# A minibinder against a bacterial tRNA deaminase

The target is a bacterial tRNA(adenine(34)) deaminase.

Target sequence: MEIENFIHLALIQAKKALHIGEVPIGSVIVNKDKEIVGVGYNKTEKLSDPTAHAEIIAIKSAAKKLGDWRLDGHTIFTTIQPCEMCMGAIIEARIEEVYYGSTNTKKKNERKLIKSQLIKDAECTNLLKEFFKDLR

Starting binder: DKDYKVFDILDALLSKEVFEELLKILKKYDKKRMKEAREAYKNGDKDKLLDIVIMVLSDEETMELLNVIKEYEEKKKKKKQ

The two are predicted to dock like this:
């Protein structure tokens, strides 16, 4: 497996982002057989979508191609170190390995400056419980 | 031989194998795009071929071509032995 080769293939995706005026970040996702099954590049501005990062788009691309959200045994190659949001998505997708071509030197970590409060509501709780009861 | 760059994606676009696959993808478009690609290939203009990939190919078409490039580079390494 040639890690640098896949990073450079992800760079082609980053150049597509650059061409449309986006932050030039690109990603590819590879299955166990070393086939590229997902691609993505940054489209945050074009889609007016704060989650439209290269990594998220690549995950959606791969999942759609496979017909399954579970990407066990897959590897993601991306041009820039994933942010916290994208790492969360990578973990949820069960992607096994992450390689990136450059660190994110601008540490603009999301801070927990957002008010968060539990509004305990029995109907919210019961709906979920009823769903899982039926599955047993 | 050992001075191989880790990759040369632009050189792969000038290979007959990869270029012919690019042409098959471009066949879905009008003859103007195919003519541009053929002239760039004839002139050894790697940058123009890359521009066509960047500007013209859909995400799925780009993924297809990236797999072709990957296979080409793998063959090149095996043949080197």
């Amino acid at each position: 497996m040639e890690i640098e080769n896949f990073i450079h293939l992800a760079l082609i995706q980053a150049k597509k982002a650059l061409h449309i005026g986006e932050v030039p970040i690109g990603s590819v996702i590879v299955n166990k057989d070393k086939e590229i099954v997902g691609v993505g590049y940054n489209k945050t501005e074009k889609l007016s979508d704060p989650t439209a990062h290269a990594e998220i788009i690549a995950i959606k691309s791969a999942a759609k191609k496979l017909g399954d959200w579970r990407l066990d045994g897959h590897t993601i190659f991306t041009t820039i170190q994933p942010c916290e949001m994208c790492m969360g998505a990578i973990i949820e997708a069960r992607i096994e390995e992450v390689y990136y071509g450059s660190t994110n030197t601008k540490k603009k970590n999301e801070r927990k400056l957002i008010k968060s409060q539990l509004i305990k509501d029995a109907e919210c709780t019961n709906l979920l419980k009823e769903f899982f009861k039926d599955l047993r | 031989d050992k001075d191989y760059k880790v990759f040369d994606i632009l050189d792969a676009l000038l290979s007959k194998e990869v270029f012919e696959e690019l042409l098959k993808i471009l066949k879905k478009y009008d003859k103007k795009r195919m003519k541009e690609a053929r002239e760039a290939y004839k002139n050894g203009d790697k940058d123009k071929l890359l521009d066509i990939v960047i500007m013209v190919l859909s995400d799925e078409e780009t993924m297809e071509l990236l797999n072709v490039i990957k296979e080409y580079e793998e063959k090149k390494k095996k043949k080197k032995q």

Every structure and binding outcome here comes from computational prediction, and none has been measured.

## Facing the target's N-terminal helix

The first mutant combines F7Y and L66I. The binder's Phe7, in helix 1, only grazes the target's Asn5 and His8, while its Leu66, in helix 5, rests against the target's Leu9 and Ile12. For this binder, the pair is predicted to hinder binding severely. No reliable complex emerges, so there are no new contacts to interpret, and either substitution could be responsible. The starting design remains the template, meaning the best design so far, on which the next mutant is built.

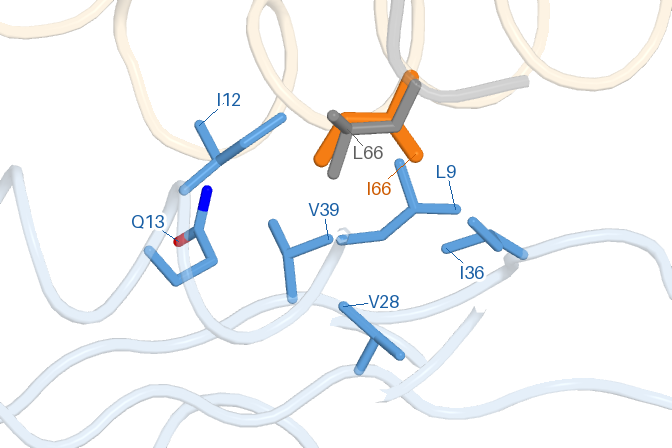
L66I beside the target's Leu9, Ile12 and Ile36, with the old side chain in gray, the new one in orange and target residues in blue. Only one of the repeated predictions is pictured each time, with dashes for its possible hydrogen bonds; the text counts only contacts that most of the models share.

Next come V6I and I9T, both in helix 1. The binder's Val6 brushes the target's Glu4 and Asn5, and its Ile9 sits against the target's His8, Leu9 and Ile12. Compared with the template, this mutant is predicted to roughly preserve affinity, and it is not kept. Ile6 packs against the target's His8 and Leu11 and forms a backbone hydrogen bond with His8, while the smaller, polar Thr9 hardly reaches the surface. A gain at one position may offset a loss at the other.

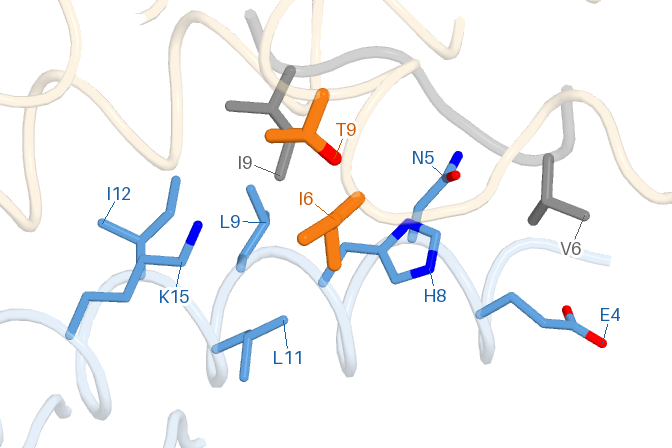
V6I and I9T near the target's His8, Leu9, Leu11 and Ile12.

F7K and L66Q put polar side chains in place of the binder's peripheral Phe7 and of Leu66, which covers the target's Leu9 and Ile12. In simulations of the complex, this variant is predicted to bind less favorably than the template. Lys7 finds no steady partner. Gln66 keeps the leucine's contacts and hydrogen-bonds to the target's Gln13 and Leu9 backbone, but the binder's Ile9 loses touch with Leu9. The new bonds may not repay the cost of stripping water from an amide, or the loss of Phe7 may matter.

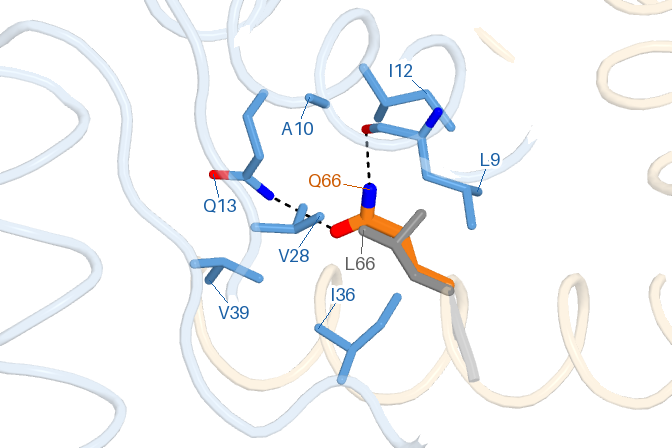
L66Q among the target's Leu9, Ile12 and Gln13.

## The far end of helix 5

E73L and K77E change the binder's Glu73, which has no steady target contact, and Lys77, which forms a salt bridge with the target's Glu2. The model expects binding to rise, and the mutant becomes the template. Leu73 packs against the target's Met1 and Asn5, while Glu77 hydrogen-bonds to Asn5 and the Met1 backbone. The binder's Ile69 and Glu74 also pick up the target's Leu9 and Met1, respectively, though Leu66 slips off Leu9. The added contacts apparently outweigh both the lost salt bridge and the like charges that now meet at Glu2.

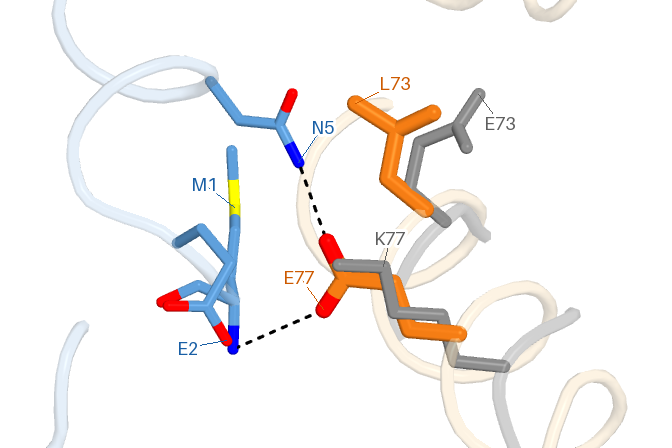
E73L and K77E beside the target's Met1, Glu2 and Asn5.

## Around the target's His19, Leu9 and Ile12

M55T and S58Q alter the binder's Met55, which leans on the target's His19 from helix 4, and Ser58, a loop residue that skims the target's Lys16. For this binder, the pair is predicted to be about binding-neutral, so the template stays. Thr55 still reaches His19, and Gln58 makes no lasting contact. The His19 contact does not seem to need a long side chain.

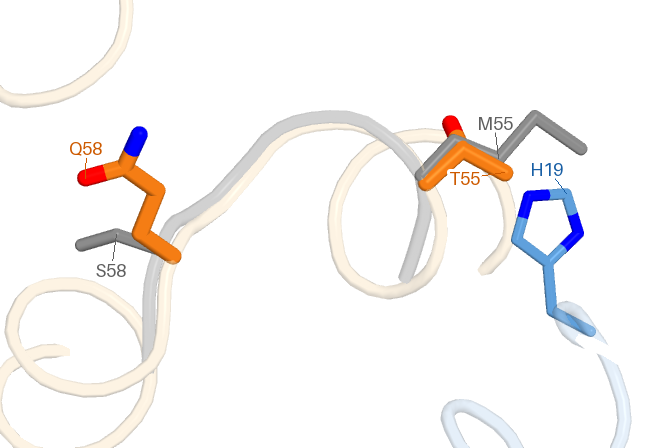
M55T and S58Q, with the target's His19.

L66F and I69K replace the binder's Leu66, now resting on the target's Ile12, and Ile69, on the target's Leu9. Relative to the template, they are predicted to reduce affinity sharply. Phe66 actually touches more of the target, spanning Leu9, Ile12, Ile36 and Val39, and Lys69 stays on Leu9, although the binder's Ile9 loses that contact. A rigid ring may fit poorly here, or the lysine's charge may be unwelcome beside a hydrophobic patch. More contacts need not mean a better design.

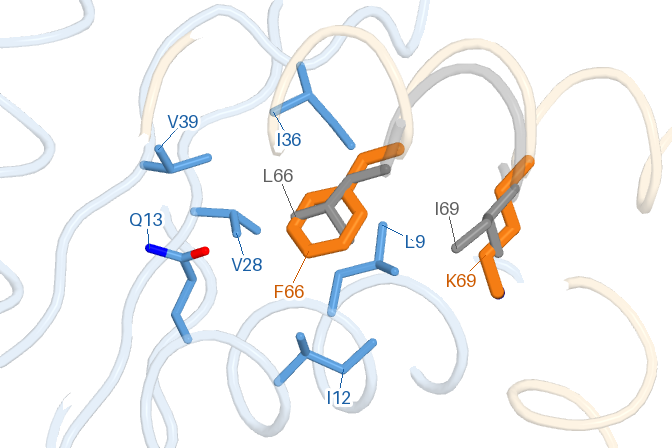
L66F and I69K facing the target's Leu9, Ile12, Ile36 and Val39.

F7Y returns, this time with M55F. The binder's Phe7 lightly touches the target's Asn5 and His8, and its Met55 lies against the target's His19. The simulated variant is expected to bind far less favorably than the template. Phe55 keeps the His19 contact and Tyr7 has no steady partner, so the contacts do little to explain the drop. Every mutant that replaces Phe7 has fared poorly, hinting that it supports the binder's own fold, though it is never changed alone.

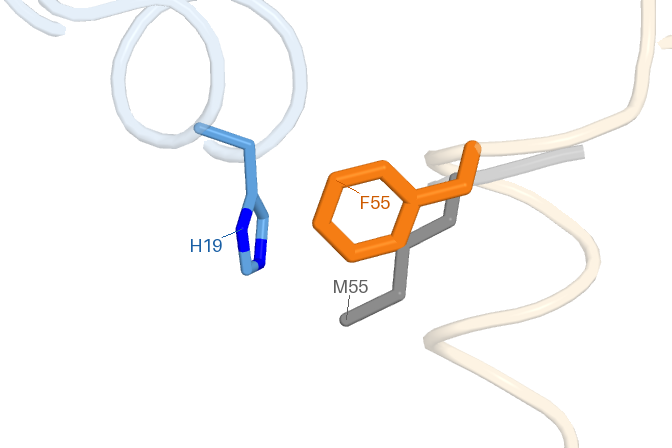
M55F against the target's His19.

L66I and I69V place β-branched side chains, which fork right next to the backbone, where the binder's Leu66 meets the target's Ile12 and its Ile69 meets the target's Leu9. The model expects binding to fall steeply and cannot settle on a credible complex. Isoleucine and valine favor helices less than leucine does, and valine also shortens the reach at position 69. Either effect could contribute.

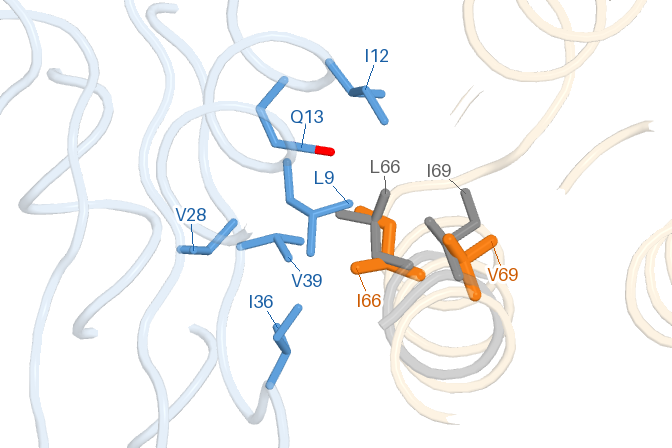
L66I and I69V opposite the target's Leu9 and Ile12.

V6W and L66M change the binder's Val6, which has no steady contact in this template, and Leu66, which sits on the target's Ile12. For this binder, the pair is predicted to help binding, and both substitutions join the template. Trp6 lies along the target's His8, Leu11, Ile12 and Lys15, with a backbone hydrogen bond to His8. Met66 touches Leu9, Ile12 and Gln13 on the target's helix and extends to Val28 and Ile36. The binder's Asp59 also gains a hydrogen bond to the target's Gln13 and packing on Val39 and Tyr41.

A broad ring plausibly suits the helix surface, while flexible, unbranched methionine can bend into the space between helix and sheet. How the credit divides is unknown.

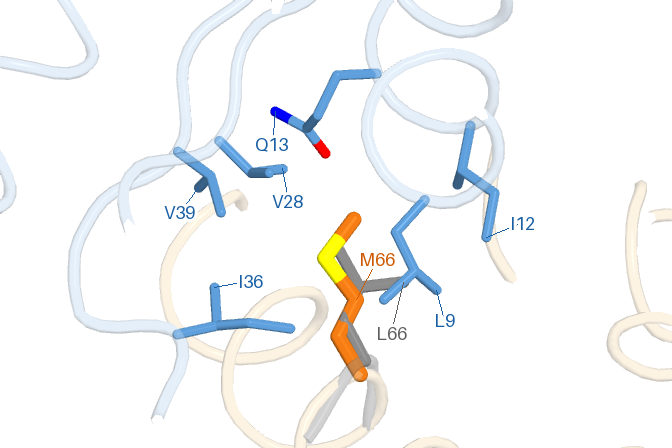
L66M among the target's Leu9, Ile12, Gln13, Val28 and Ile36.

## Helix 4 and the loop beside the target's Lys16

V53W and S58W introduce tryptophans at the binder's Val53, which just brushes the target's Ile12 and Lys16, and Ser58, which grazes Lys16. Compared with the template, they are predicted to reduce affinity greatly. No dependable binding pose is found. Light contact need not mean spare room, and these large rings may crowd the interface or the binder itself.

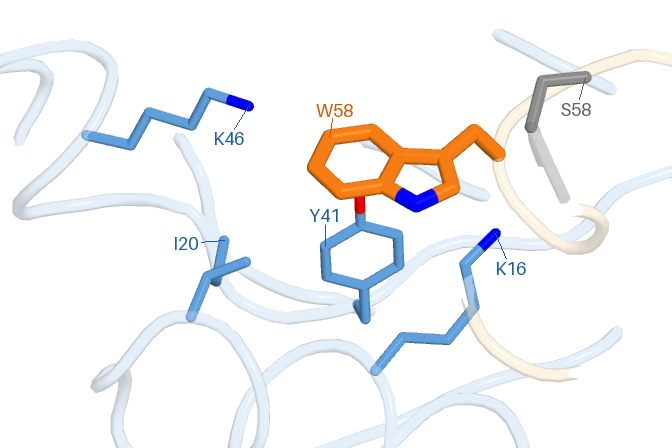
S58W near the target's Lys16, Ile20, Tyr41 and Lys46.

The next mutant pairs I54L with M66I. The binder's Ile54 packs against the target's Lys15, Lys16 and His19, and its Met66 stretches from the target's Leu9, Ile12 and Gln13 to Val28 and Ile36. In simulations, the mutant is predicted to bind much less favorably than the template. Leu54 lets go of His19, Ile66 no longer reaches Gln13 or Val28, and the binder's Asp59 loses its hold on the target's Gln13 and Val39. Every mutant carrying Ile66 has done very badly in the predictions, which suggests that a short, branched shape is a poor fit.

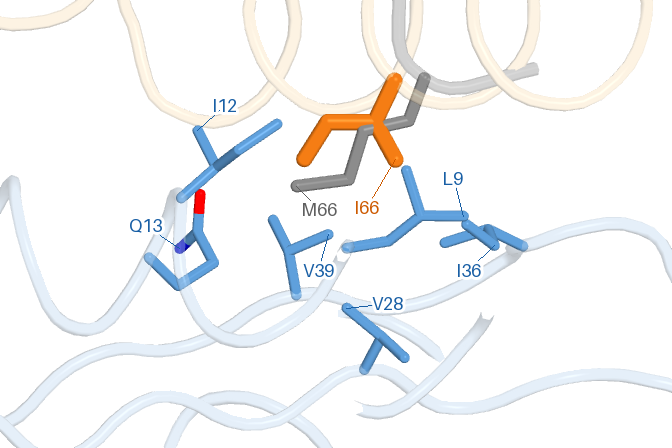
M66I facing the target's Leu9, Ile12, Gln13, Val28 and Ile36.

I54L now appears with S58G, again replacing the binder residue that spans the target's Lys15, Lys16 and His19, along with the serine at the edge of Lys16. The model expects binding to fall. Gly58 makes a backbone hydrogen bond to the target's Lys16, but Leu54 retains only Lys15. Both Leu54 mutants lose the His19 contact, so isoleucine's shape probably matters here, although glycine could also loosen the loop.

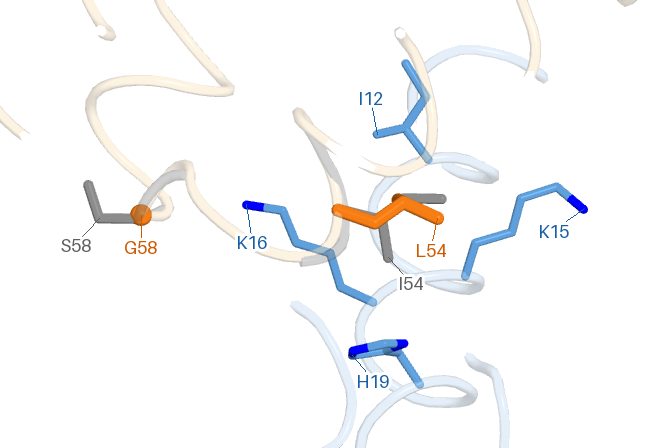
I54L and S58G beside the target's Lys15, Lys16 and His19.

## The binder's N-terminus and the central patch

D3R and E60D change the binder's Asp3, which has no steady target contact, and Glu60, which barely reaches the target's Lys65. For this binder, they are predicted to be essentially binding-neutral, and neither is carried forward. Arg3 and Asp60 both lack a lasting partner, which probably explains why even a charge reversal makes so little difference.

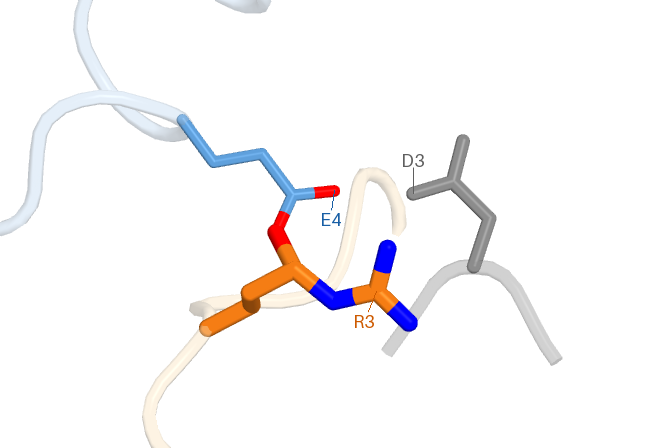
D3R near the target's Glu4, with the old binder overlaid on the new pose.

Y4F and L50M replace the binder's Tyr4, a loop residue without steady target contact, and Leu50, which rests on the target's Lys15. Compared with the template, the pair is predicted to enhance affinity, and it becomes the new template. Phe4 packs against the target's Asn5 and Leu9 and makes backbone hydrogen bonds with Asn5 and His8. Met50 contacts the target's Ile12, and Met66 extends to Val39, though the binder's Trp6 comes off His8. Without its hydroxyl, the ring at position 4 may settle more easily against Leu9, but the methionine could contribute just as much.

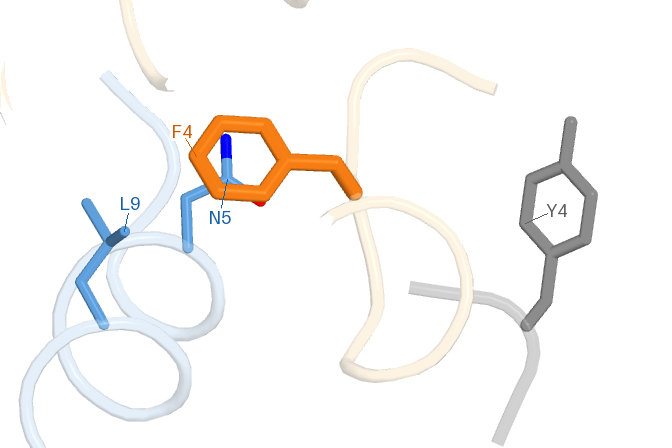
Y4F beside the target's Asn5 and Leu9, with the old binder overlaid on the new pose.

I9Y and M50A act on the binder's Ile9, which lies against the target's His8 and Leu9, and Met50, which touches the target's Ile12. The simulated variant is expected to bind far less favorably than the template, with no trustworthy pose to inspect. Tyrosine may be too bulky for a site that tolerated threonine in an earlier mutant, and alanine may leave a gap over Ile12.

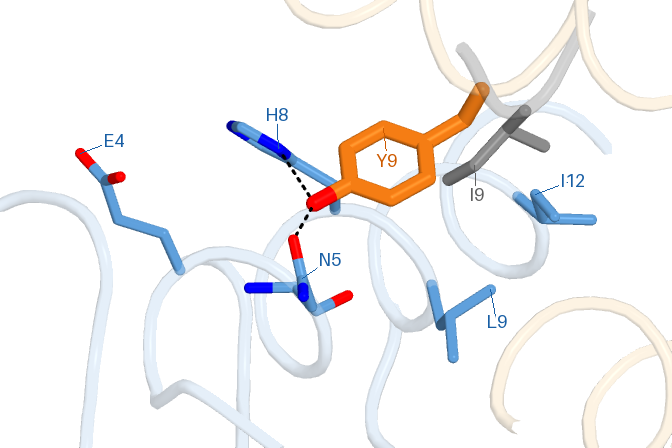
I9Y near the target's His8, Leu9 and Ile12.

M66T and N67L change neighbors in helix 5. The binder's Met66 now spans the target's Leu9, Ile12, Gln13, Val28, Ile36 and Val39, while its Asn67 packs on the target's Ile36 and hydrogen-bonds to that residue's backbone. The model expects binding to fall substantially. Thr66 touches only Leu9, and Leu67 keeps the Ile36 packing but has no side-chain group to make the hydrogen bond. The binder's Met50 also leaves the target's Ile12. Thinner hydrophobic packing and the missing bond probably both contribute.

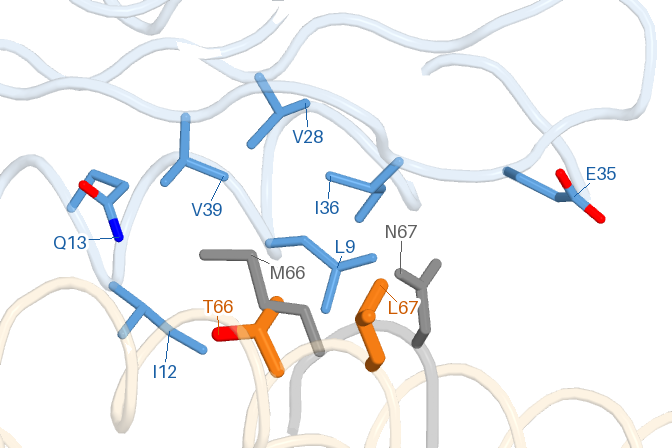
M66T and N67L facing the target's Leu9, Ile12, Ile36 and Val39.

## What this target wants

The best design carries Y4F, V6W, L50M, L66M, E73L and K77E, and it is predicted to bind far better than the starting binder, with a confidently modelled interface.

Final binder: DKDFKWFDILDALLSKEVFEELLKILKKYDKKRMKEAREAYKNGDKDKLMDIVIMVLSDEETMELMNVIKEYLEKKEKKKQ

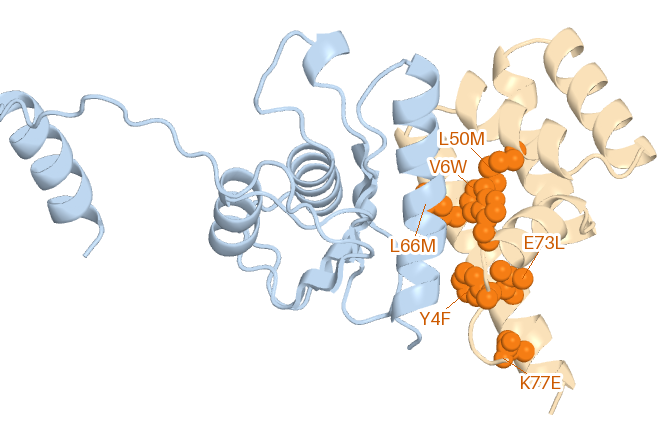
The final complex, with the target in pale blue, the binder in pale orange and side chains that differ from the start as orange spheres.

The predictions favor hydrophobic cover over the target's Leu9 and Ile12 and the neighboring Val28, Ile36 and Val39. Binder position 66 is central and appears to suit long, flexible methionine, with Met63 covering the target's Ile36 through Val39. Aromatic Phe4 and Trp6, together with Ile9 and Met50, line the target's N-terminal helix. Further along, the binder's Ile54 spans the target's Lys15, Lys16 and His19, and position 55 reaches His19 with either methionine or threonine.

Polar contacts frame this patch. The binder's Asp59 forms a salt bridge with the target's Lys43 and a hydrogen bond with Gln13, while its Thr62 and Leu57 backbone bond to the target's Lys16. The binder's Asn67 and Lys70 bond to the backbone of the target's Ile36 and Lys34, respectively. Leu73 and Glu77 arrived with a predicted gain but hold no steady contacts in the final model, so their role is less certain.

The predictions disfavor mutants with β-branched, polar or aromatic residues at binder position 66, leucine at 54, tryptophans at 53 and 58, or a replacement for Phe7. The same goes for those that shrink Met50 while enlarging Ile9, or that give up Asn67. All of these substitutions were made in pairs, so each warning is an inference about which partner matters.